Designing a minibinder against nucleoside 2-deoxyribosyltransferase

How can a small protein cover a patch of tryptophan, phenylalanine, leucine and isoleucine side chains while satisfying the polar groups around it? Nonpolar surfaces tend to reward a close fit, whereas polar atoms that lose their water need new hydrogen-bond partners. That is the problem at this site on nucleoside 2-deoxyribosyltransferase from an unclassified member of the candidate division Zixibacteria.

Target sequence: MKIFLGGIIQGSNVGSEICNQNYREQIKNILRKKYPDVEIFDPFEDHRHSVNYDDAQARRTFSMHLDELKSSDLMIAYLPQASLGTAIEMWEACRNGVPIVSISPLTTNWIVRFLTDKNFETIDSFEIFVIKNDLRKLFNRDQGHYRKIGEKV

Starting minibinder, 71 residues: NSYRSITIEDLMEMLGFESEEELKAELAGFVEENFDSPEEVREQARSFGFDDESDPEDFMLLIMLMMMASQ

Predicted starting complex, target first:
Amino acid sequence: MKIFLGGIIQGSNVGSEICNQNYREQIKNILRKKYPDVEIFDPFEDHRHSVNYDDAQARRTFSMHLDELKSSDLMIAYLPQASLGTAIEMWEACRNGVPIVSISPLTTNWIVRFLTDKNFETIDSFEIFVIKNDLRKLFNRDQGHYRKIGEKV
Amino acid sequence: NSYRSITIEDLMEMLGFESEEELKAELAGFVEENFDSPEEVREQARSFGFDDESDPEDFMLLIMLMMMASQ
């Protein structure tokens, strides 16, 4: 199983500093504990200084991240706040039939409401779900996943 | 084991738009309210690989995603 770990890489701060990314390690640890052989692509680990890139480097990096996403079995999107970059990734996942699980308190935000198959308001609720369930079973069924926007599974 | 793909027409129906013209009017209003100039929108678009030679539908989609992210 290959997972694309999307989410905010750049915080609300400007410059080359990236806000605390402990949530990414927390999510990876939850996944690796349940799925020892899982392949996780983390764009932050690949290009953690991307805020220093010029426009051409940034475009190439983002394009390569979209290619990794299209070959993934699942996207996990961490959205503590809205992000255009994450929204574009989620749309590309939808266009390519890649299922999306989001972790976001933004339950009324249109990106969370309309582009995700399942949202968890917190990392803790995501962890509880992963312990009790198999993520692969959530996405291998014709049970409303990406069939109609606005319908809940 | 892929889900069904979502099209831009699916997204229009989800958001309650009856026509592309209605959608474009809503997106134009969003741009006017949130950006000081068209160049600000194009500048953001360039950082994600949308340039002046991109398909107009891709540019419209980008603005839709901006609007959706702001809601």

Every structure and binding effect here is computed, and nothing has been measured. Each variant is made from the running best, initially the starting design, and compared with it. Mutations are always in the binder, and target residues are marked as such.

1. What does the charge reversal Arg4→Glu do? Arg4 sits in the binder's opening loop and only grazes target Cys94. The variant scores far below the starting design and has no reliable bound pose. So faint an original contact does not explain the loss.

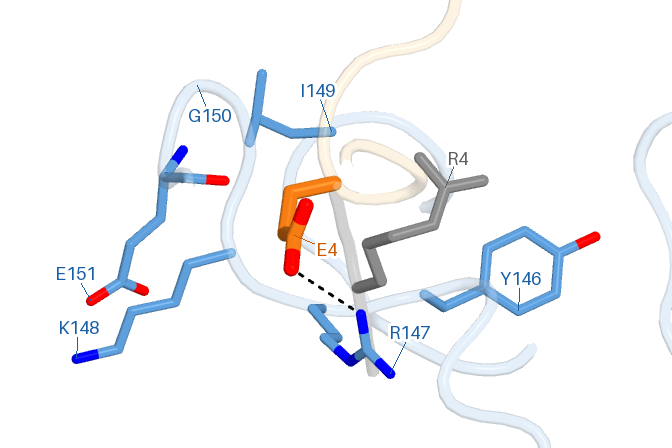
Arg4→Glu with target residues Tyr146 to Glu151, showing the old side chain in gray, the new one in orange and the target in blue. Here and below, any dashes link polar atoms that lie close in one sampled model; only those that persist from model to model count as bonds in the text.

2. How does Asn1→Gly + Gly49→Trp + Gln71→Tyr fare? All lie in loops: Asn1 has no regular partner, Gly49 brushes target Arg59, and Gln71 rests on target Trp110. Predicted binding is much weaker, and the binder's placement is uncertain. Tryptophan may crowd a turn suited to glycine, but the three effects cannot be separated.

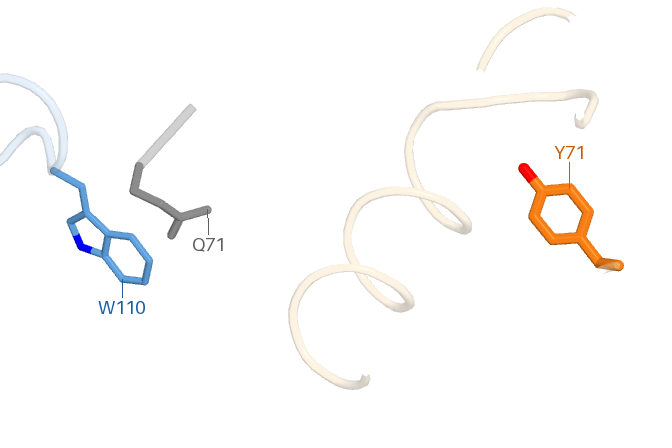
Gln71→Tyr beside target Trp110, with the variant overlaid on the earlier pose.

3. What follows from Asp10→Leu + Leu11→Phe + Leu15→Ala in the first helix? Asp10 just reaches target Ile149, Leu11 lies against target Trp91, and Leu15 meets target Trp110 and Phe114. The result is a large predicted loss, with no dependable pose. Alanine may leave aromatic surface uncovered, and phenylalanine may fit poorly beside the tryptophan.

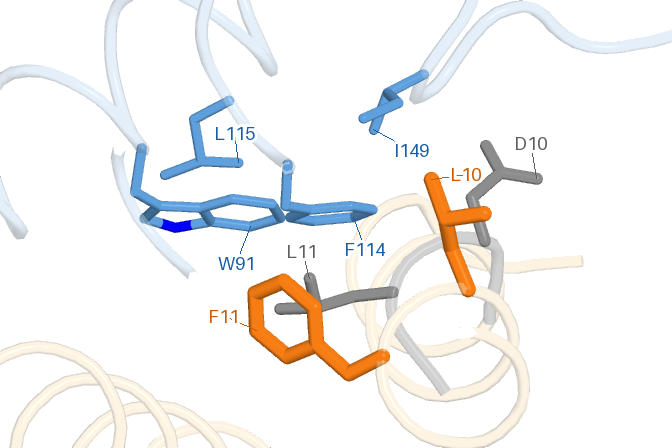
Leu11→Phe + Asp10→Leu with target Trp91, Phe114, Leu115 and Ile149.

4. What about Gln44→Met in the third helix? The glutamine makes only glancing contact with target Leu84. Predicted affinity is far lower, and no clear binding arrangement emerges. Methionine would seem a natural neighbor for leucine, so the contacts leave this result unexplained.

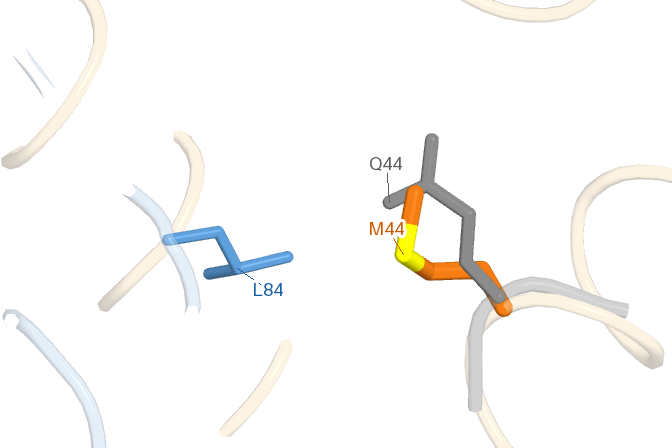
Gln44→Met next to target Leu84.

5. How does the complex respond to Met14→Phe + Phe48→Lys? Met14, in the first helix, touches target Phe114 and Ile149, while Phe48, in the third, covers target Phe62, Leu84, Gly85 and Ile88. The pair is predicted to destabilize the complex greatly, leaving its geometry unresolved. A charge on that nonpolar patch is a plausible cause, though the new ring at position 14 may contribute.

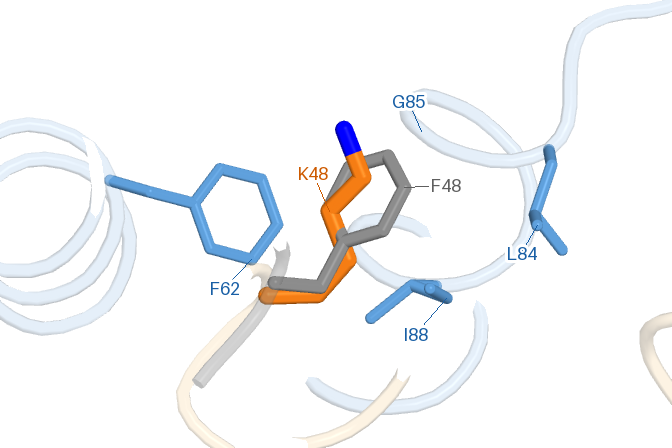
Phe48→Lys among target Phe62, Leu84, Gly85 and Ile88.

6. Does Asn1→Thr + Arg4→Phe make a difference? Between them, the original loop residues offer only Arg4's light touch on target Cys94. The variant scores far below the running best and cannot be placed reliably. This second loss on replacing Arg4 suggests a role that its contacts do not reveal.

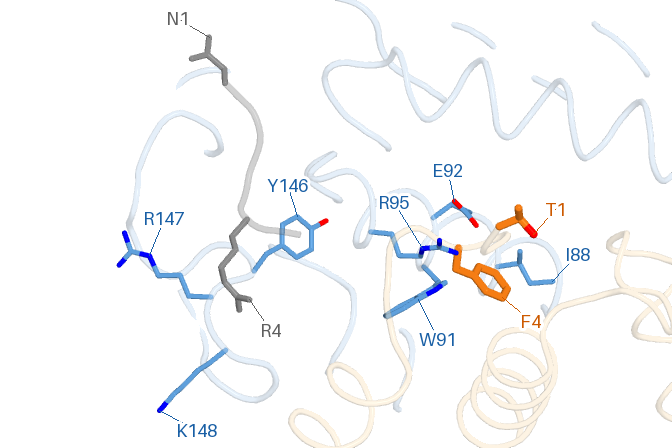
Arg4→Phe + Asn1→Thr overlaid on the earlier pose, with target residues including Trp91, Arg95 and Tyr146.

7. What happens with Arg4→Met + Leu11→Ile + Leu62→Lys? Arg4 skims target Cys94, Leu11 meets target Trp91, and Leu62, in the fourth helix, presses against target Leu84 and Ile88. Predicted binding is far weaker, with no trustworthy pose. Burying lysine is probably costly, although either accompanying mutation could also hurt.

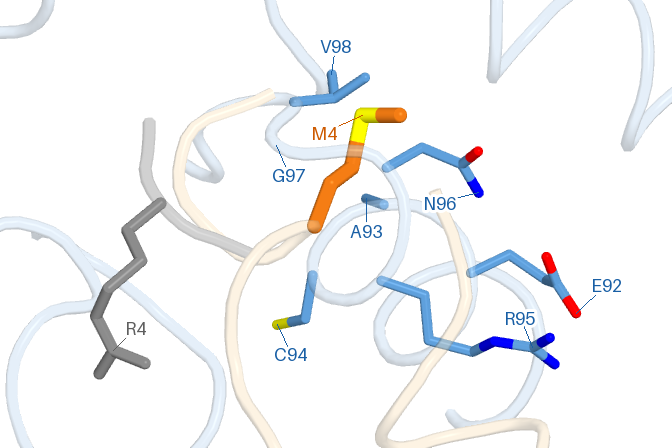
Arg4→Met overlaid on the earlier pose, with target residues Glu92 to Val98.

8. Where does Asn1→Ser + Phe48→Leu land? Asn1 has no lasting contact, while the Phe48 ring spans target Phe62, Leu84, Gly85 and Ile88. There is a large predicted loss, and the new contacts cannot be assigned. Leucine is still nonpolar, so the patch may need the breadth of an aromatic ring.

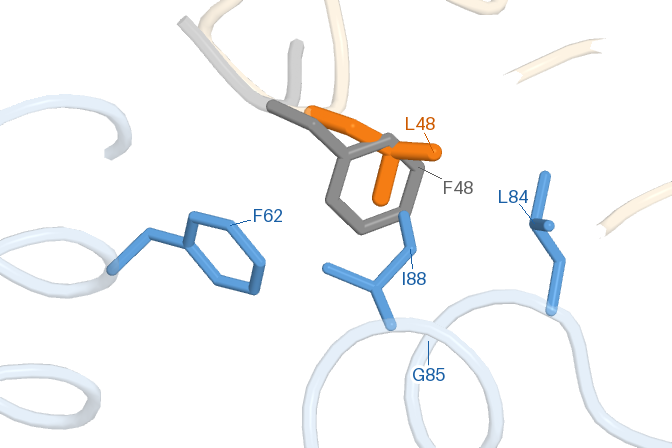
Phe48→Leu with target Phe62, Leu84, Gly85 and Ile88.

9. What is the effect of Ile6→Val + Thr7→Ser + Ala69→Glu? In the opening loop, Ile6 contacts target Trp91, Cys94 and Ile149 and shares a backbone hydrogen bond with that cysteine, while Thr7 grazes target Trp91. In the fourth helix, Ala69's backbone hydrogen-bonds to target Asn109. Predicted affinity is lower, and the pose is doubtful. Shorter reach at position 6 or a partly buried charge at 69 could be responsible.

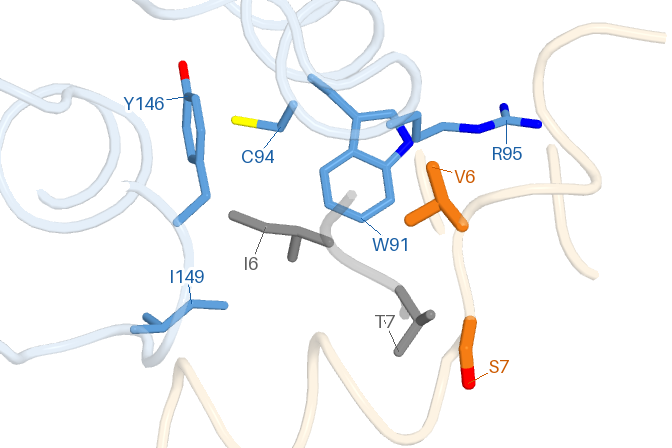
Ile6→Val + Thr7→Ser overlaid on the earlier pose, near target Trp91, Cys94 and Ile149.

10. How does Phe48→Leu + Gly49→Gln + Met68→Val compare? Phe48 covers the patch around target Leu84, Gly49 brushes target Arg59, and Met68, in the fourth helix, nestles among target Trp110, Ile111, Phe114 and Leu115. The variant scores far below the running best, without a convincing pose. Shrinking side chains on both nonpolar patches probably leaves gaps, and losing glycine may strain the loop.

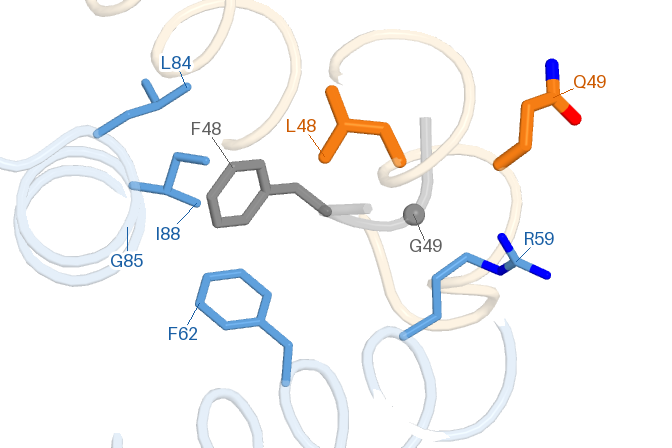
Phe48→Leu + Gly49→Gln overlaid on the earlier pose, near target Arg59, Phe62, Leu84 and Ile88.

11. What does Leu61→Val change? This fourth-helix leucine leans on target Trp91. Predicted binding is stronger, and the variant becomes the running best. Valine keeps the tryptophan contact, and binder Ala69 now meets target Ile111. The shorter side chain may let the helix settle more closely against the target.

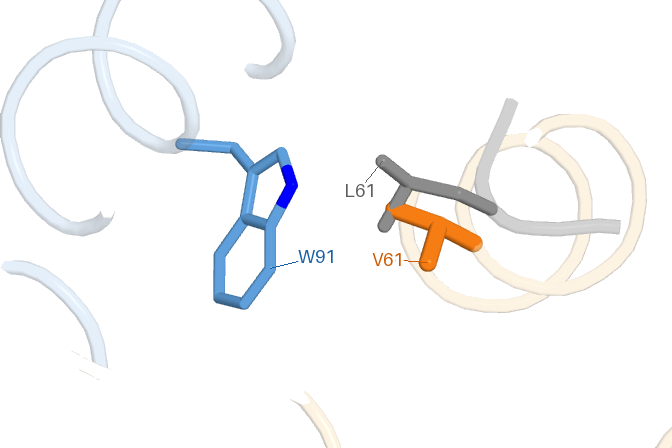
Leu61→Val beside target Trp91.

12. What comes of Asn1→Phe + Arg4→Lys + Asp10→Pro? In the running best, Asn1 rests on target Arg141, Arg4 lightly touches target Cys94, Gly97 and Tyr146, and Asp10 has no consistent partner. Predicted affinity is much lower, and the bound position is uncertain. Proline may disturb the first helix, or lysine may be an inadequate substitute for arginine despite its matching charge.

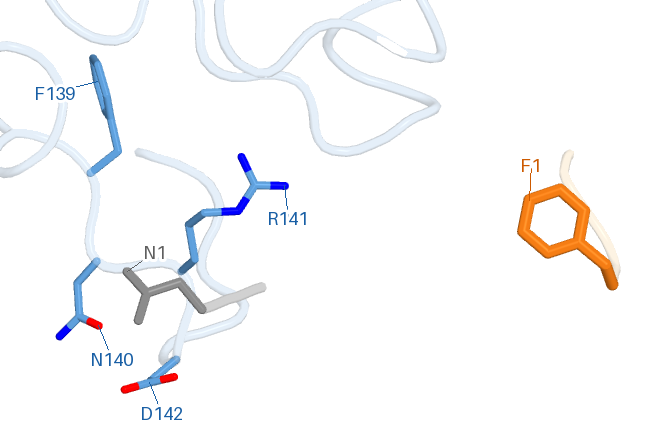
Asn1→Phe overlaid on the earlier pose, with target residues Phe139 to Asp142.

13. How does Ser5→Asn play out in the opening loop? Ser5 lies against target Arg95 and hydrogen-bonds to its backbone. The variant scores below the running best. Asparagine bonds to the backbones of target Arg95 and Gly97 and contacts target Arg95 and Asn96, but binder Tyr3 loses its hydrogen bond to target Asp117. That loss may outweigh the local additions.

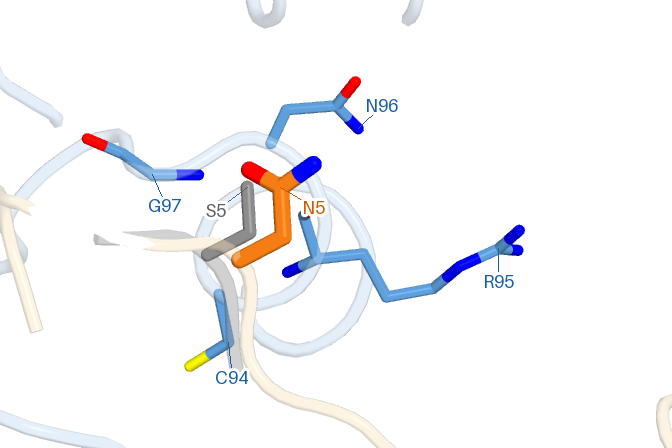
Ser5→Asn with target Cys94, Arg95, Asn96 and Gly97.

14. What about Asn1→Ser + Ile6→Met? Asn1 touches target Arg141, while Ile6 sits against target Trp91 and Cys94, bonded backbone to backbone with the latter. The pair brings a predicted gain and is carried forward. Ser1 has no persistent contact, and Met6 keeps the same partners and hydrogen bond. Flexible, unbranched methionine may fit more comfortably, but neither mutation is tested alone.

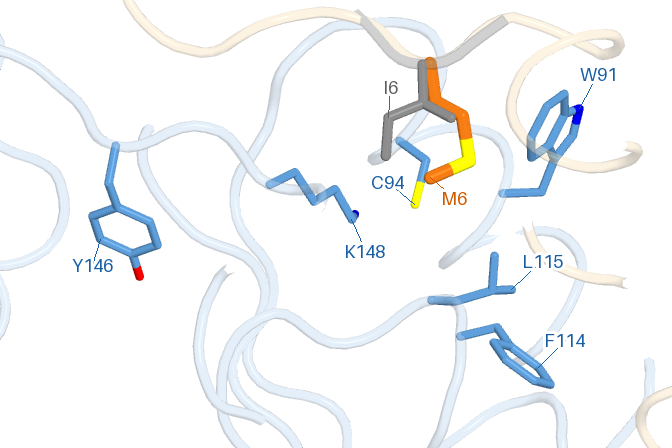
Ile6→Met with target residues including Trp91, Cys94, Phe114 and Tyr146.

15. What does Ser5→Asn do with Met6 next door? Here serine's contribution is its hydrogen bond to the backbone of target Arg95. Predicted binding is about the same, so Ser5 stays. Asparagine again bonds to the backbones of target Arg95 and Gly97 and lies against target Arg95 and Asn96. Its effect seems to depend on the surrounding loop, and the extra contacts bring no predicted gain in either setting.

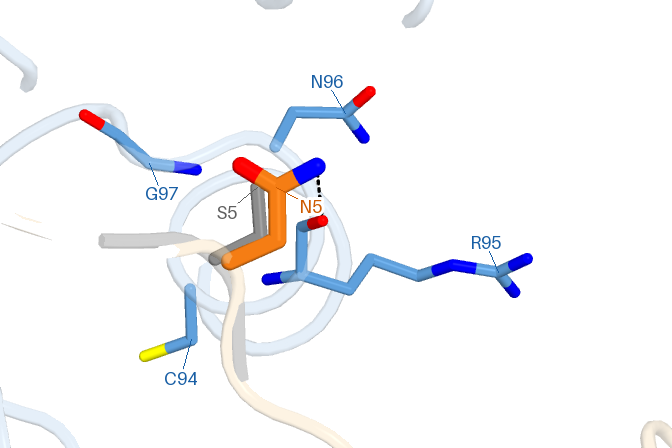
Ser5→Asn alongside target residues Cys94 to Gly97.

16. Does Thr7→Ser matter by itself? This loop threonine scarcely reaches target Trp91. Predicted affinity is essentially unchanged, and Thr7 is retained. Serine makes the same marginal contact, while binder Arg4 comes to rest on target Tyr146. The methyl group appears dispensable, which points toward the other mutations as the cause of the loss in variant 9.

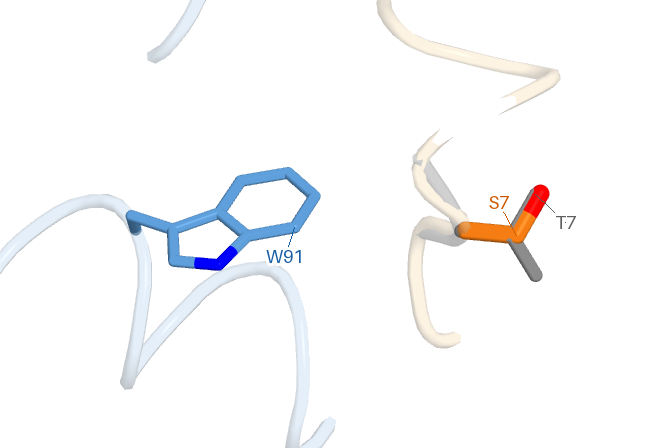
Thr7→Ser near target Trp91.

17. How does Gln44→Tyr + Ser47→Glu + Ala69→Thr fare? In the third helix, Gln44 now lies against target Leu84 and Ser47 has no regular partner, while Ala69's backbone bonds to target Asn109. The combination is predicted to stabilize the complex and becomes the running best. Tyr44 stays on target Leu84, Glu47 finds no steady partner, and Thr69 keeps the hydrogen bond while reaching target Ala82. Binder Arg4 also settles on target Tyr146, as it does without benefit in variant 16. Tyrosine and threonine may fill out the interface, though their shares are unknown.

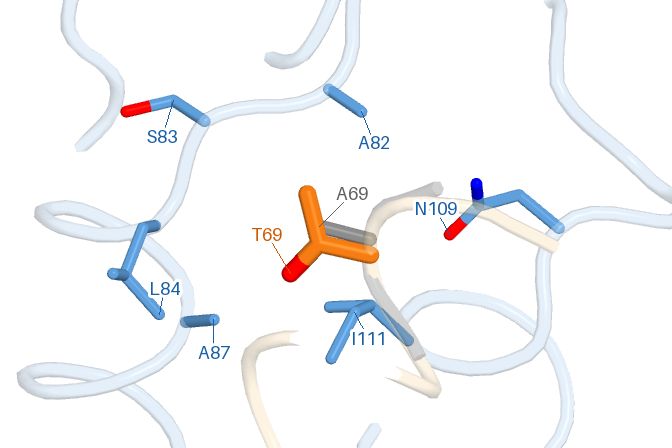
Ala69→Thr with target residues including Ala82, Leu84, Asn109 and Ile111.

18. What follows from Val61→Asp + Met66→Leu in the fourth helix? Val61 contacts target Trp91, and Met66 contacts target Leu84. Predicted binding is much weaker, with no credible pose. Stripping water from a carboxylate beside the tryptophan is the likeliest penalty, although leucine may also fit poorly.

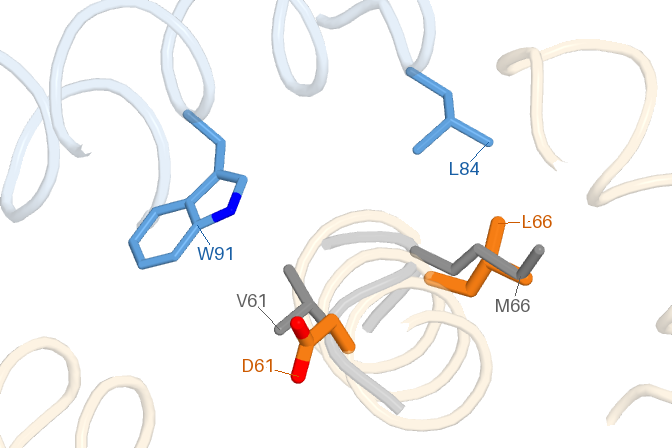
Val61→Asp + Met66→Leu overlaid on the earlier pose, with target Leu84 and Trp91.

19. What is the effect of Met14→Tyr + Gln71→Phe? Met14 lies on target Phe114, and the terminal Gln71 on target Trp110. The variant scores far below the running best. Both new rings keep those partners, and Tyr14 adds target Ile149, so the contacts do not account for the drop. Together with variant 5, it hints that a rigid ring fits poorly at position 14, though both variants carry another mutation.

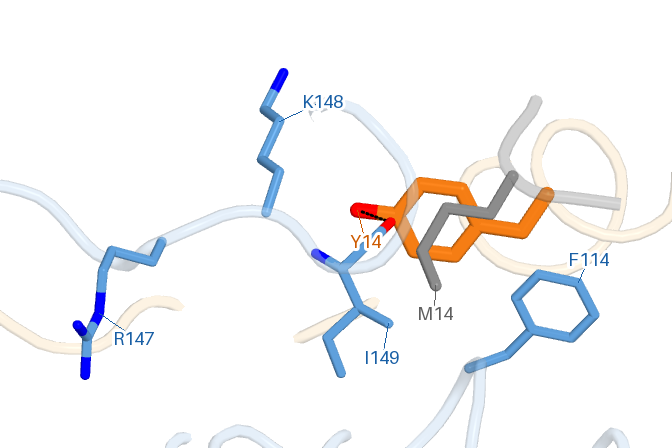
Met14→Tyr with target Phe114, Arg147, Lys148 and Ile149.

The best design overall is variant 17, which scores far above the starting design and has a confidently predicted interface. It carries Asn1→Ser + Ile6→Met + Gln44→Tyr + Ser47→Glu + Leu61→Val + Ala69→Thr.

Final sequence: SSYRSMTIEDLMEMLGFESEEELKAELAGFVEENFDSPEEVREYAREFGFDDESDPEDFMVLIMLMMMTSQ

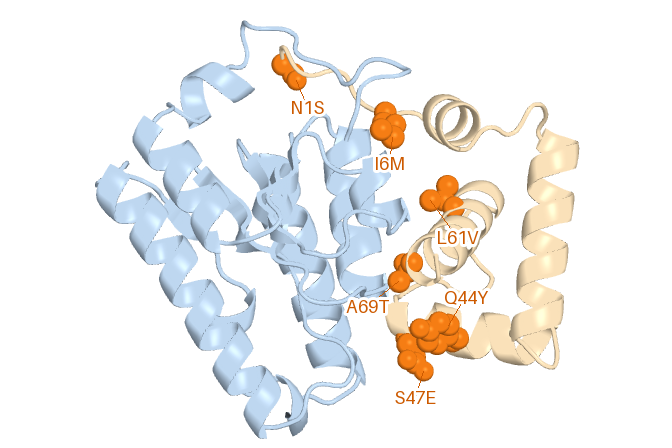
The whole final complex, with the target pale blue, the binder pale orange and side chains that differ from the start as orange spheres.

What, then, does this target want from a binder? The predictions favor a closely fitted nonpolar face. Binder Phe48, Leu62, Leu65 and Met66 cover the region around target Leu84 and Ile88, with Tyr44 alongside. Met6, Leu11, Val61 and Leu65 surround target Trp91, while Met14, Leu15 and Met68 cover the patch around target Trp110 and Phe114. Position 48 appears to need an aromatic ring, and the other core positions are well served by aliphatic side chains or methionine. At position 61, compact valine is preferred to leucine, the only predicted gain traced to a single mutation.

Around that face, the favored design hydrogen-bonds through Ser5 and the Met6 backbone to the backbones of target Arg95 and Cys94, respectively. The Arg4 backbone bonds to target Tyr146, the Thr69 backbone bonds to target Asn109, and binder Asp58 forms a salt bridge with target Arg95. Binder Tyr3 lays its ring against the region around target Pro99 and His145.

The predictions favor keeping Arg4 and avoiding methionine at position 44, for reasons the contacts leave open. With less certainty, because the mutations come in groups, they also favor avoiding charges at binder positions 48, 61, 62 and 69, smaller side chains at 15, 48 and 68, and aromatic rings at 14 and 71.